Nanobody design against a Priestia helix-turn-helix regulator

The site on this helix-turn-helix transcriptional regulator from Priestia posed a mixed chemical problem. Hydrophobic side chains lay among arginine, lysine, glutamate and glutamine, on helices and a connecting loop, so a binder had to cover nonpolar surface while accommodating the charges around it. Every structure and every effect on binding described here was computed, and none was measured.

The target sequence: MMNKTKKLYSYKRNEKLIQARKGRELTQKQTAAIFGTSRQYICQIERGERRPGPEFAEKLAKFFAMSVQDLR

The starting binder, a 124-residue nanobody: QVQLQESGGGLVQPGGSLRLSCAASGRTFRIIFMGWFRQAPGKGREFVASILGRNGRTDYTDSVKGRFTISRDNAKNTMYLQMNNLKPEDTATYYCARLEREDDDDDGPAELHWGQGTQVTVSS

Modelled complex:
Amino acid sequence: MMNKTKKLYSYKRNEKLIQARKGRELTQKQTAAIFGTSRQYICQIERGERRPGPEFAEKLAKFFAMSVQDLR
Amino acid sequence: QVQLQESGGGLVQPGGSLRLSCAASGRTFRIIFMGWFRQAPGKGREFVASILGRNGRTDYTDSVKGRFTISRDNAKNTMYLQMNNLKPEDTATYYCARLEREDDDDDGPAELHWGQGTQVTVSS
């Protein structure tokens, strides 16, 4: 039986990034391919489980027309 | 496999114009995404402009909006980047990129193909 406490800890979803990707009509897999990374890493960034490093954050910001502050 | 070849780079004065071409050859498939990226010495490769294959939507990084225009000629299997009002900060190696899908399966393979690059130098 799944432990209910996993539902209580929260990562802050990056809704700006999710909407930017969806606005470009790109899947996580397609986005990952564009940046030479894994779909899992894109998913983790979007869910707030991982914070992109400074260089990758700049690449994402320029691609999605976001500030680096929105990604880190 | 698709092969991409860029051309049209060169040395130009500030305020000048260049038109880059990206010709695709070999076995090609349904296009999801086409784009231009650039890399200045000592920096990472960064996005410049793109066309979505499905609906033809174009997107640009902020620093080139209003100056650069991406386009394609499907009959020639060629993508273009018209660069106007060039600035020294546009100096870079420009790469075209193309993301294709062999079928309509959303879970199918997706692989980005790159050209070999063309140099653009903007200097007085």
């Amino acid at each position: 039986m799944m432990n209910k406490t996993k539902k209580l800890y929260s990562y802050k979803r990056n809704e700006k990034l999710i909407q930017a990707r969806k606005g470009r009509e790109l899947t996580q897999k397609q986005t990952a391919a564009i940046f030479g990374t894994s779909r899992q890493y894109i998913c983790q960034i979007e869910r707030g489980e991982r914070r992109p490093g400074p260089e990758f954050a700049e690449k994402l910001a320029k691609f999605f027309a976001m500030s680096v502050q929105d990604l880190r | 496999q698709v092969q991409l070849q860029e051309s049209g780079g060169g040395l130009v004065q500030p305020g000048g114009s260049l038109r880059l071409s990206c010709a695709a050859s070999g076995r090609t498939f349904r296009i999801i995404f086409m784009g231009w990226f650039r890399q200045a010495p000592g920096k990472g490769r960064e996005f410049v402009a793109s066309i979505l294959g499905r609906n033809g939507r174009t997107d640009y990084t902020d620093s080139v909006k209003g100056r650069f225009t991406i386009s394609r000629d499907n009959a020639k299997n060629t993508m273009y980047l018209q660069m106007n009002n060039l600035k020294p900060e546009d100096t870079a190696t420009y790469y075209c990129a193309r993301l294709e899908r062999e079928d309509d399966d959303d879970d199918g393979p997706a692989e980005l193909h790159w050209g070999q690059g063309t140099q653009v130098t903007v200097s007085s």

Residues are numbered sequentially along each chain, without an antibody numbering scheme. Each round altered the incumbent, the best design up to that point, and was compared with it.

Round 1 put leucine in place of both Met34 in the binder's CDR1 and Arg101 in its CDR3, and predicted affinity rose. Position 34 had no steady target contact before or after, and position 101 only grazed the target's Gln30 with either side chain. The binder's Leu99 gained packing against the target's Ile34, which suggested an indirect benefit, though neither change could be credited alone. Both were carried forward.

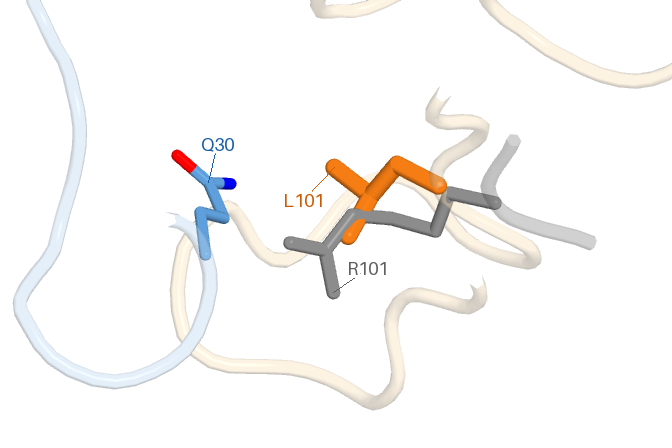
Leucine in place of Arg101 beside the target's Gln30, with the old side chain gray, the new one orange and target residues blue. Throughout, dashed lines are the polar contacts of just the one model drawn; some don't hold up in repeat predictions, and the text doesn't count them.

In round 2, arginine in place of Asn55 in CDR2 was predicted to stabilize the complex. Asparagine had hydrogen-bonded to the target's Glu25, whereas arginine packed against it, bringing a positive charge near the acid. Among other adjustments, the binder's Leu52 moved from Glu25 to the target's Leu26, and its Arg57 gained packing on the target's Arg24. Better charge matching and a reseated loop may both have helped. This variant became the incumbent.

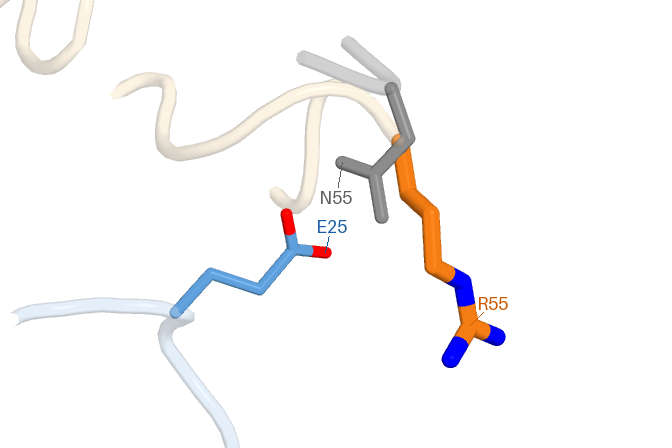
Arginine in place of Asn55, with the target's Glu25.

Round 3 combined valine in place of Ile31 in CDR1 with glycine in place of Asp103 and valine in place of Ala110 in CDR3. Computed binding went up. Positions 31 and 103 made no steady target contact in either form. Ala110 had only brushed the target's Gln30 and Ala33, while the larger valine packed on its Lys29, whose long hydrocarbon stem can suit a nonpolar partner. That was a plausible but unisolated source of the gain, and all three changes were kept.

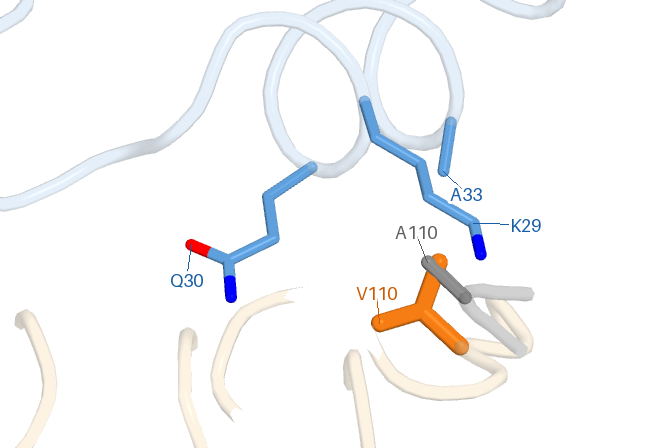
Valine in place of Ala110, with the target's Lys29, Gln30 and Ala33.

With tyrosine in place of Asp106 and arginine in place of Asp107 in round 4, predicted affinity fell sharply. These CDR3 aspartates had made backbone hydrogen bonds to the target's Gln30 and Lys29, respectively. The variant could not be placed reliably on the target, so any explanation was tentative, but removing two acids and adding a positive charge near a lysine may have been unfavorable.

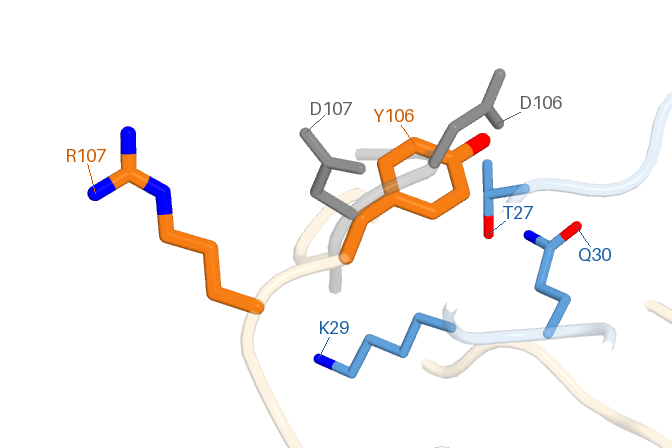
Tyrosine in place of Asp106 and arginine in place of Asp107, laid onto the earlier pose, with the target's Thr27, Lys29 and Gln30.

Round 5 tried phenylalanine in place of Leu99 in CDR3, which was predicted to destabilize the complex severely. Leucine had packed on the target's Gln30 and Ile34, and the variant again yielded no trustworthy binding arrangement. The rigid ring may not have fitted the space that leucine occupied.

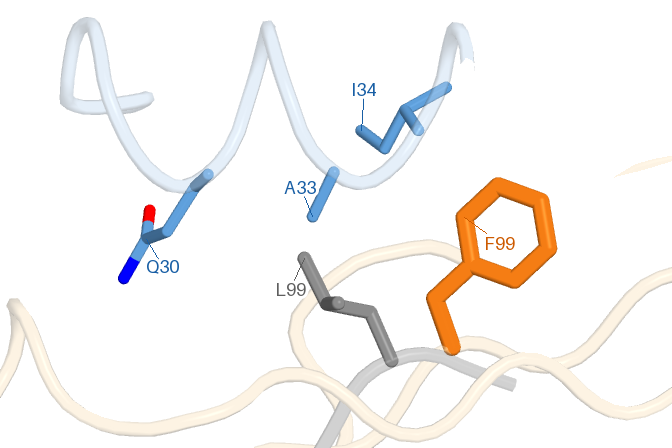
Phenylalanine in place of Leu99, with the target's Gln30, Ala33 and Ile34.

Round 6 paired glycine in place of Arg57 in CDR2 with threonine in place of Leu99, and computed binding went far down. Arg57 had hydrogen-bonded to the backbone of the target's Gly23 and packed on its Arg24, while glycine held no steady contact. Threonine packed on the target's Ile34 and hydrogen-bonded to its backbone, but lost Gln30. The binder adopted a different pose, and the cost could not be divided between the changes.

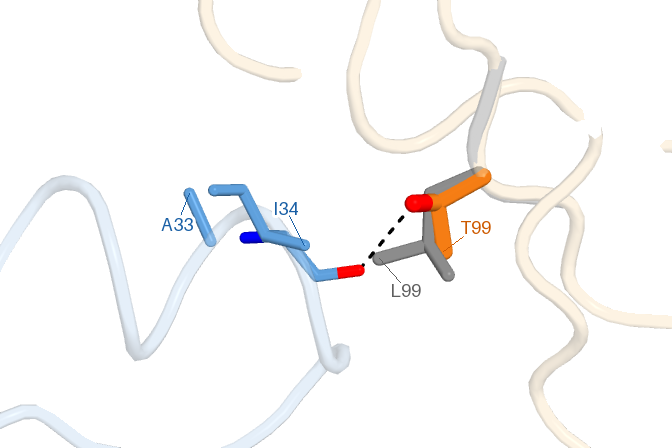
Threonine in place of Leu99, with the old binder laid onto the new pose and the target's Ala33 and Ile34.

Round 7 placed isoleucine in place of Phe33 in CDR1, along with leucine in place of Val110 and isoleucine in place of Leu112 in CDR3. Predicted affinity was much lower. Position 33 left the target's Ile34 and Phe63 for its Leu26. Leu110 added contact with the target's Gln30, but Ile112 lost its Ala33, and Leu99 came off its Ile34. Thinner coverage of the hydrophobic patch probably outweighed the additions.

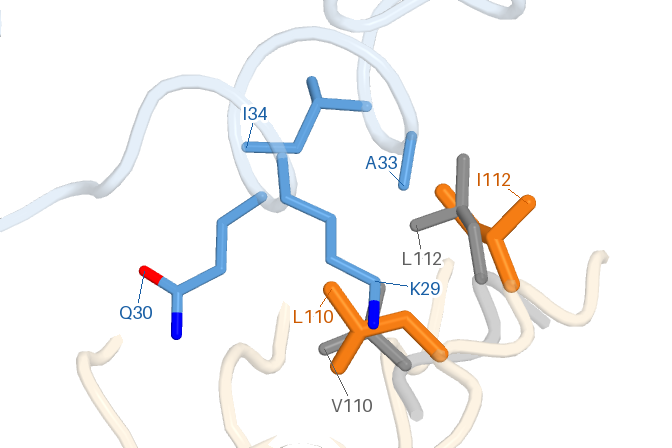
Leucine in place of Val110 and isoleucine in place of Leu112, with the target's Lys29, Gln30, Ala33 and Ile34.

Isoleucine in place of Asp59 in CDR2, the sole change of round 8, brought a large fall in predicted affinity. A salt bridge to the target's Arg24 gave way to packing on its Leu26 and Phe63. The pose shifted, separating the binder's Phe33 from Phe63 and breaking the salt bridge from its framework Glu46 to the target's Lys62. The aspartate appeared to help hold the binder in register.

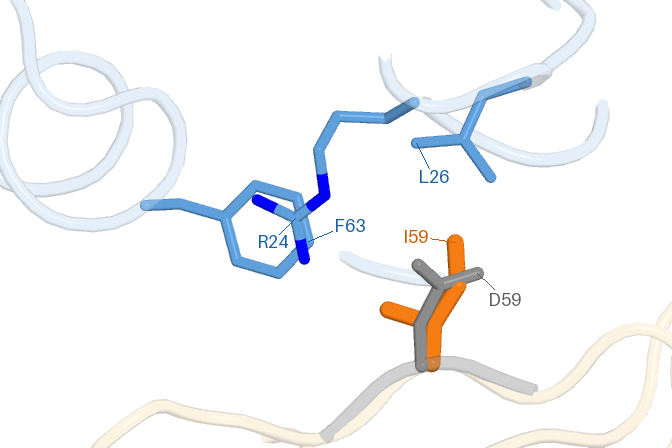
Isoleucine in place of Asp59, with the old binder laid onto the new pose and the target's Arg24, Leu26 and Phe63.

In round 9, tryptophan in place of Phe33 came with aspartate in place of Gly108 in CDR3, and computed binding went down. Tryptophan kept the target's Ile34 and Phe63 and also reached its Leu26, while Asp108 preserved the backbone hydrogen bond to its Lys29. The binder's Leu52, however, moved off the target's Arg24 and Leu26 onto Glu25. The larger ring may have crowded it, although the aspartate could also have been responsible.

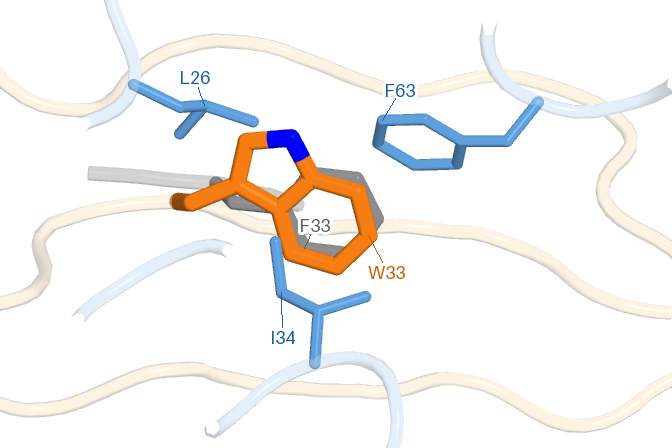
Tryptophan in place of Phe33, with the target's Leu26, Ile34 and Phe63.

Round 10 used tryptophan in place of Pro109 and glutamine in place of Val110, both in CDR3, and predicted affinity dropped steeply. Proline had lightly touched the target's Lys29, whereas tryptophan found no steady partner. Glutamine traded packing on Lys29 for packing and a hydrogen bond with the target's Gln30. Losing Lys29 contact or proline's restraint on the loop could have been the cause.

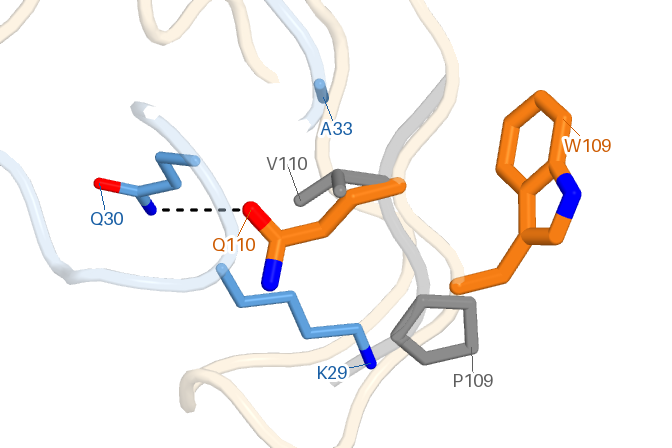
Glutamine in place of Val110 and tryptophan in place of Pro109, with the target's Lys29, Gln30 and Ala33.

Glutamate in place of Arg54 in CDR2 was predicted to destabilize the complex in round 11. The arginine had formed a salt bridge with the target's Glu25, while glutamate made no steady contact, as might be expected of one acid repelled by another.

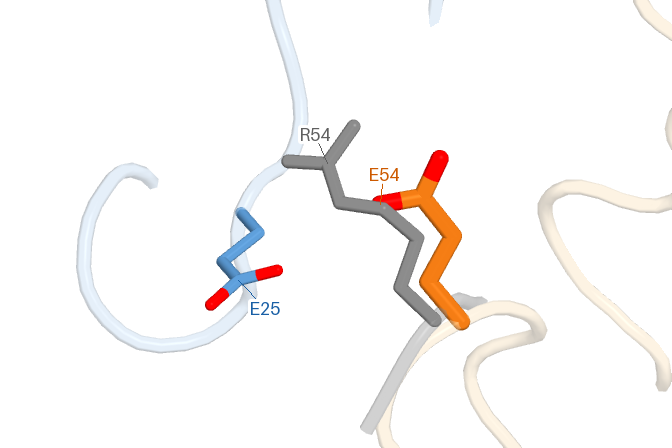
Glutamate in place of Arg54, with the target's Glu25.

Round 12 put proline in place of Phe33, and predicted affinity was far lower. Packing on the target's Ile34 and Phe63 vanished, and in a different pose proline merely skimmed its Gln30. Proline lacks the aromatic ring's reach and may also have distorted CDR1.

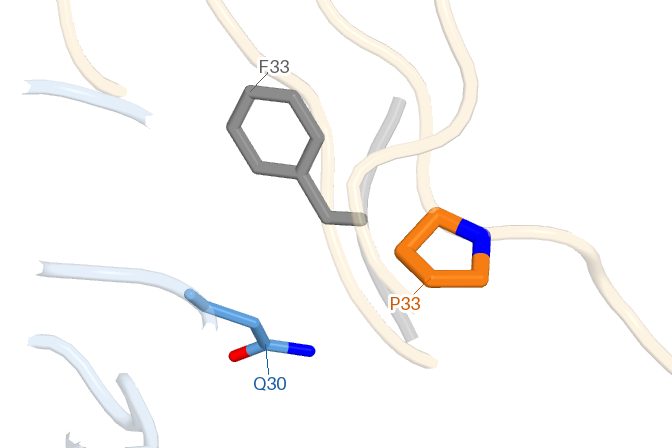
Proline in place of Phe33, with the old binder laid onto the new pose and the target's Gln30.

With valine in place of Phe33 in round 13, computed binding also went down heavily. Valine reached neither Ile34 nor Phe63 on the target and only grazed its Leu26, while the binder's Leu52 and Arg57 lost packing too. Hydrophobicity alone seemed insufficient here without the size to span the patch.

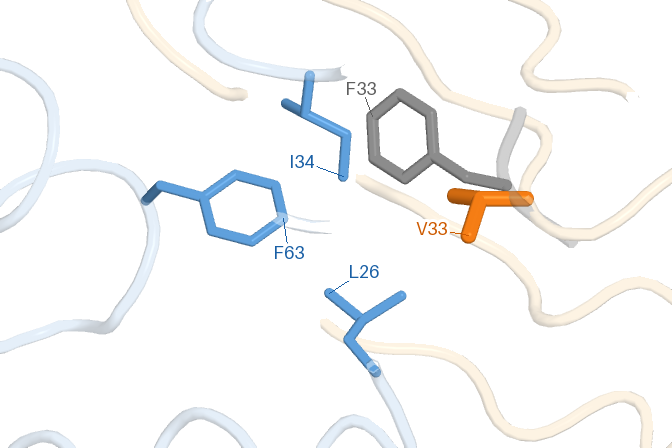
Valine in place of Phe33, with the target's Leu26, Ile34 and Phe63.

Round 14 tested serine in place of Arg54, which left predicted affinity essentially unchanged. Serine replaced the salt bridge with side-chain and backbone hydrogen bonds to the target's Glu25, although the binder's Arg55 stopped packing there. Set beside round 11, this suggested that a hydrogen-bond donor could serve as well as a positive charge. The incumbent stayed.

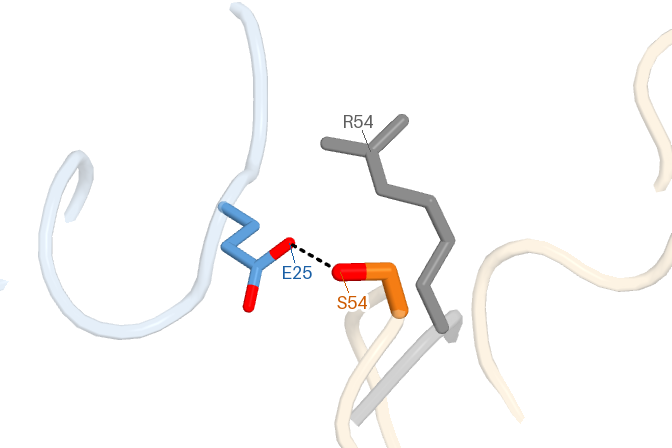
Serine in place of Arg54, with the target's Glu25.

Predicted affinity fell in round 15, with glutamine in place of Arg57. The shorter side chain scarcely reached the target's Gly23, losing the hydrogen bond to its backbone and the packing on its Arg24. Those contacts were apparently worth more than relief from having two positive charges close together.

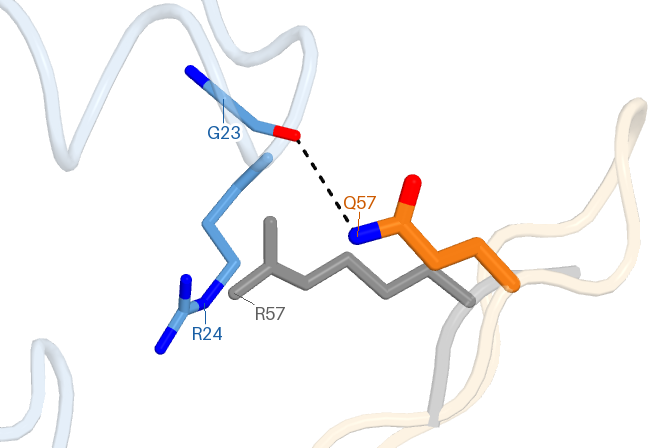
Glutamine in place of Arg57, with the target's Gly23 and Arg24.

In round 16, isoleucine in place of Leu99 was predicted to destabilize the complex greatly. It gave up the target's Gln30 and packed on its Leu26, Ile34 and Phe63 in a shifted pose. The binder's Phe33 lost both Ile34 and Phe63, and its Glu46 lost the salt bridge to the target's Lys62. Since even an isomer was so costly, leucine's exact shape seemed to matter.

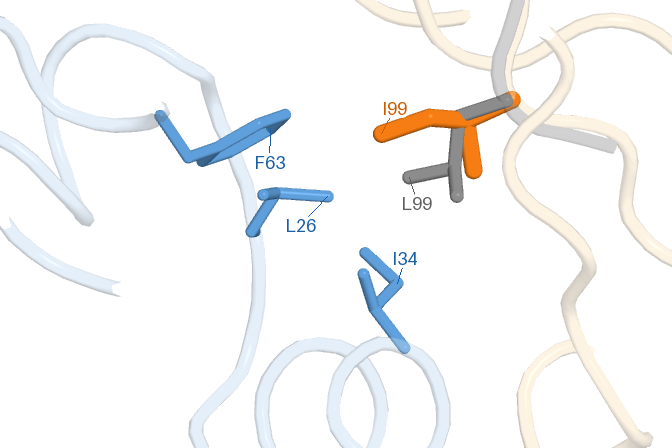
Isoleucine in place of Leu99, with the old binder laid onto the new pose and the target's Leu26, Ile34 and Phe63.

Round 17 joined tyrosine in place of Ile32 in CDR1 with asparagine in place of Asp59, and computed binding went down sharply. Isoleucine had only brushed the target's Leu26 and Gln30, whereas tyrosine packed on Gln30 and hydrogen-bonded to the backbone of its Glu25. Asparagine packed on the target's Arg24 without a salt bridge, and the binder's Arg55 and Arg57 lost packing. The missing negative charge was a likely cause, in line with round 8, but tyrosine could not be excluded.

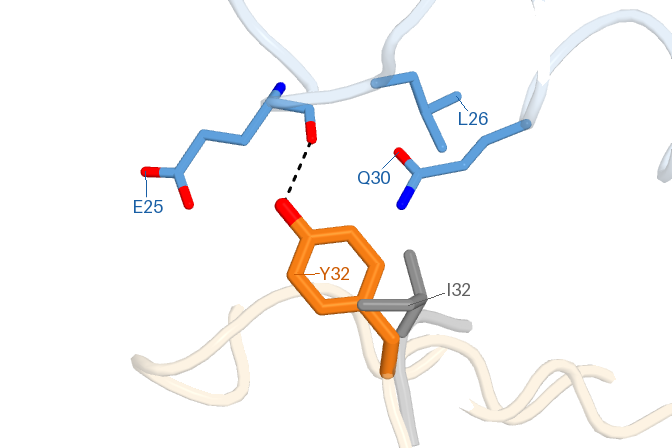
Tyrosine in place of Ile32, with the target's Glu25, Leu26 and Gln30.

Round 18 introduced lysine in place of Ile32 and isoleucine in place of Val110, and predicted affinity held about level. Lysine hydrogen-bonded to the backbone of the target's Glu25 and packed on its Leu26 and Gln30, while Ile110 added Gln30 to the Lys29 contact. These gains may have been offset as the binder's Asp107 lost its backbone hydrogen bond to Lys29 and its Leu112 left the target's Ile34. Neither change was adopted.

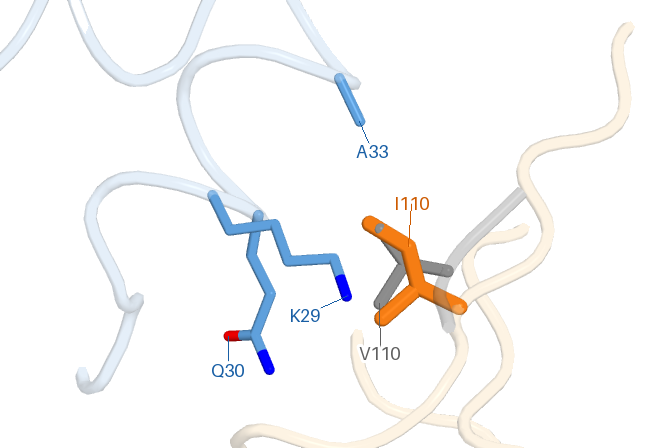
Isoleucine in place of Val110, with the target's Lys29, Gln30 and Ala33.

The best design overall came from round 3 and carried Val31, Leu34, Arg55, Leu101, Gly103 and Val110. Its predicted affinity was far higher than the starting nanobody's, and its interface was modelled with confidence.

Its sequence: QVQLQESGGGLVQPGGSLRLSCAASGRTFRVIFLGWFRQAPGKGREFVASILGRRGRTDYTDSVKGRFTISRDNAKNTMYLQMNNLKPEDTATYYCARLELEGDDDDGPVELHWGQGTQVTVSS

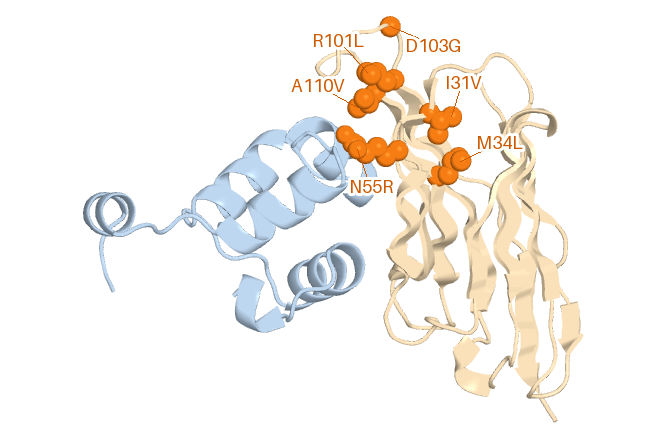
The whole final complex, with the target pale blue, the binder pale orange and side chains that differ from the start as orange spheres.

The predictions favored a closely fitted hydrophobic core, with phenylalanine at binder position 33 spanning the target's Ile34 and Phe63, and leucine at 99 against its Gln30 and Ile34. The binder's Phe47 and Leu112 added to that packing. Around the core, they favored aspartate at 59 for the target's Arg24, arginine at 57 to reach its Gly23, and arginine at 55 with arginine or serine at 54 for its Glu25. The best design also paired Glu46 with the target's Lys62, and met its Lys29 and Gln30 through the backbone of binder residues 106 to 108, with a modest nonpolar side chain at 110 on Lys29. The predictions argued against shrinking position 33, reshaping 99, removing the charge at 59, putting an acid at 54 or replacing the aspartates at 106 and 107 together. New contacts did not pay when they displaced these existing ones.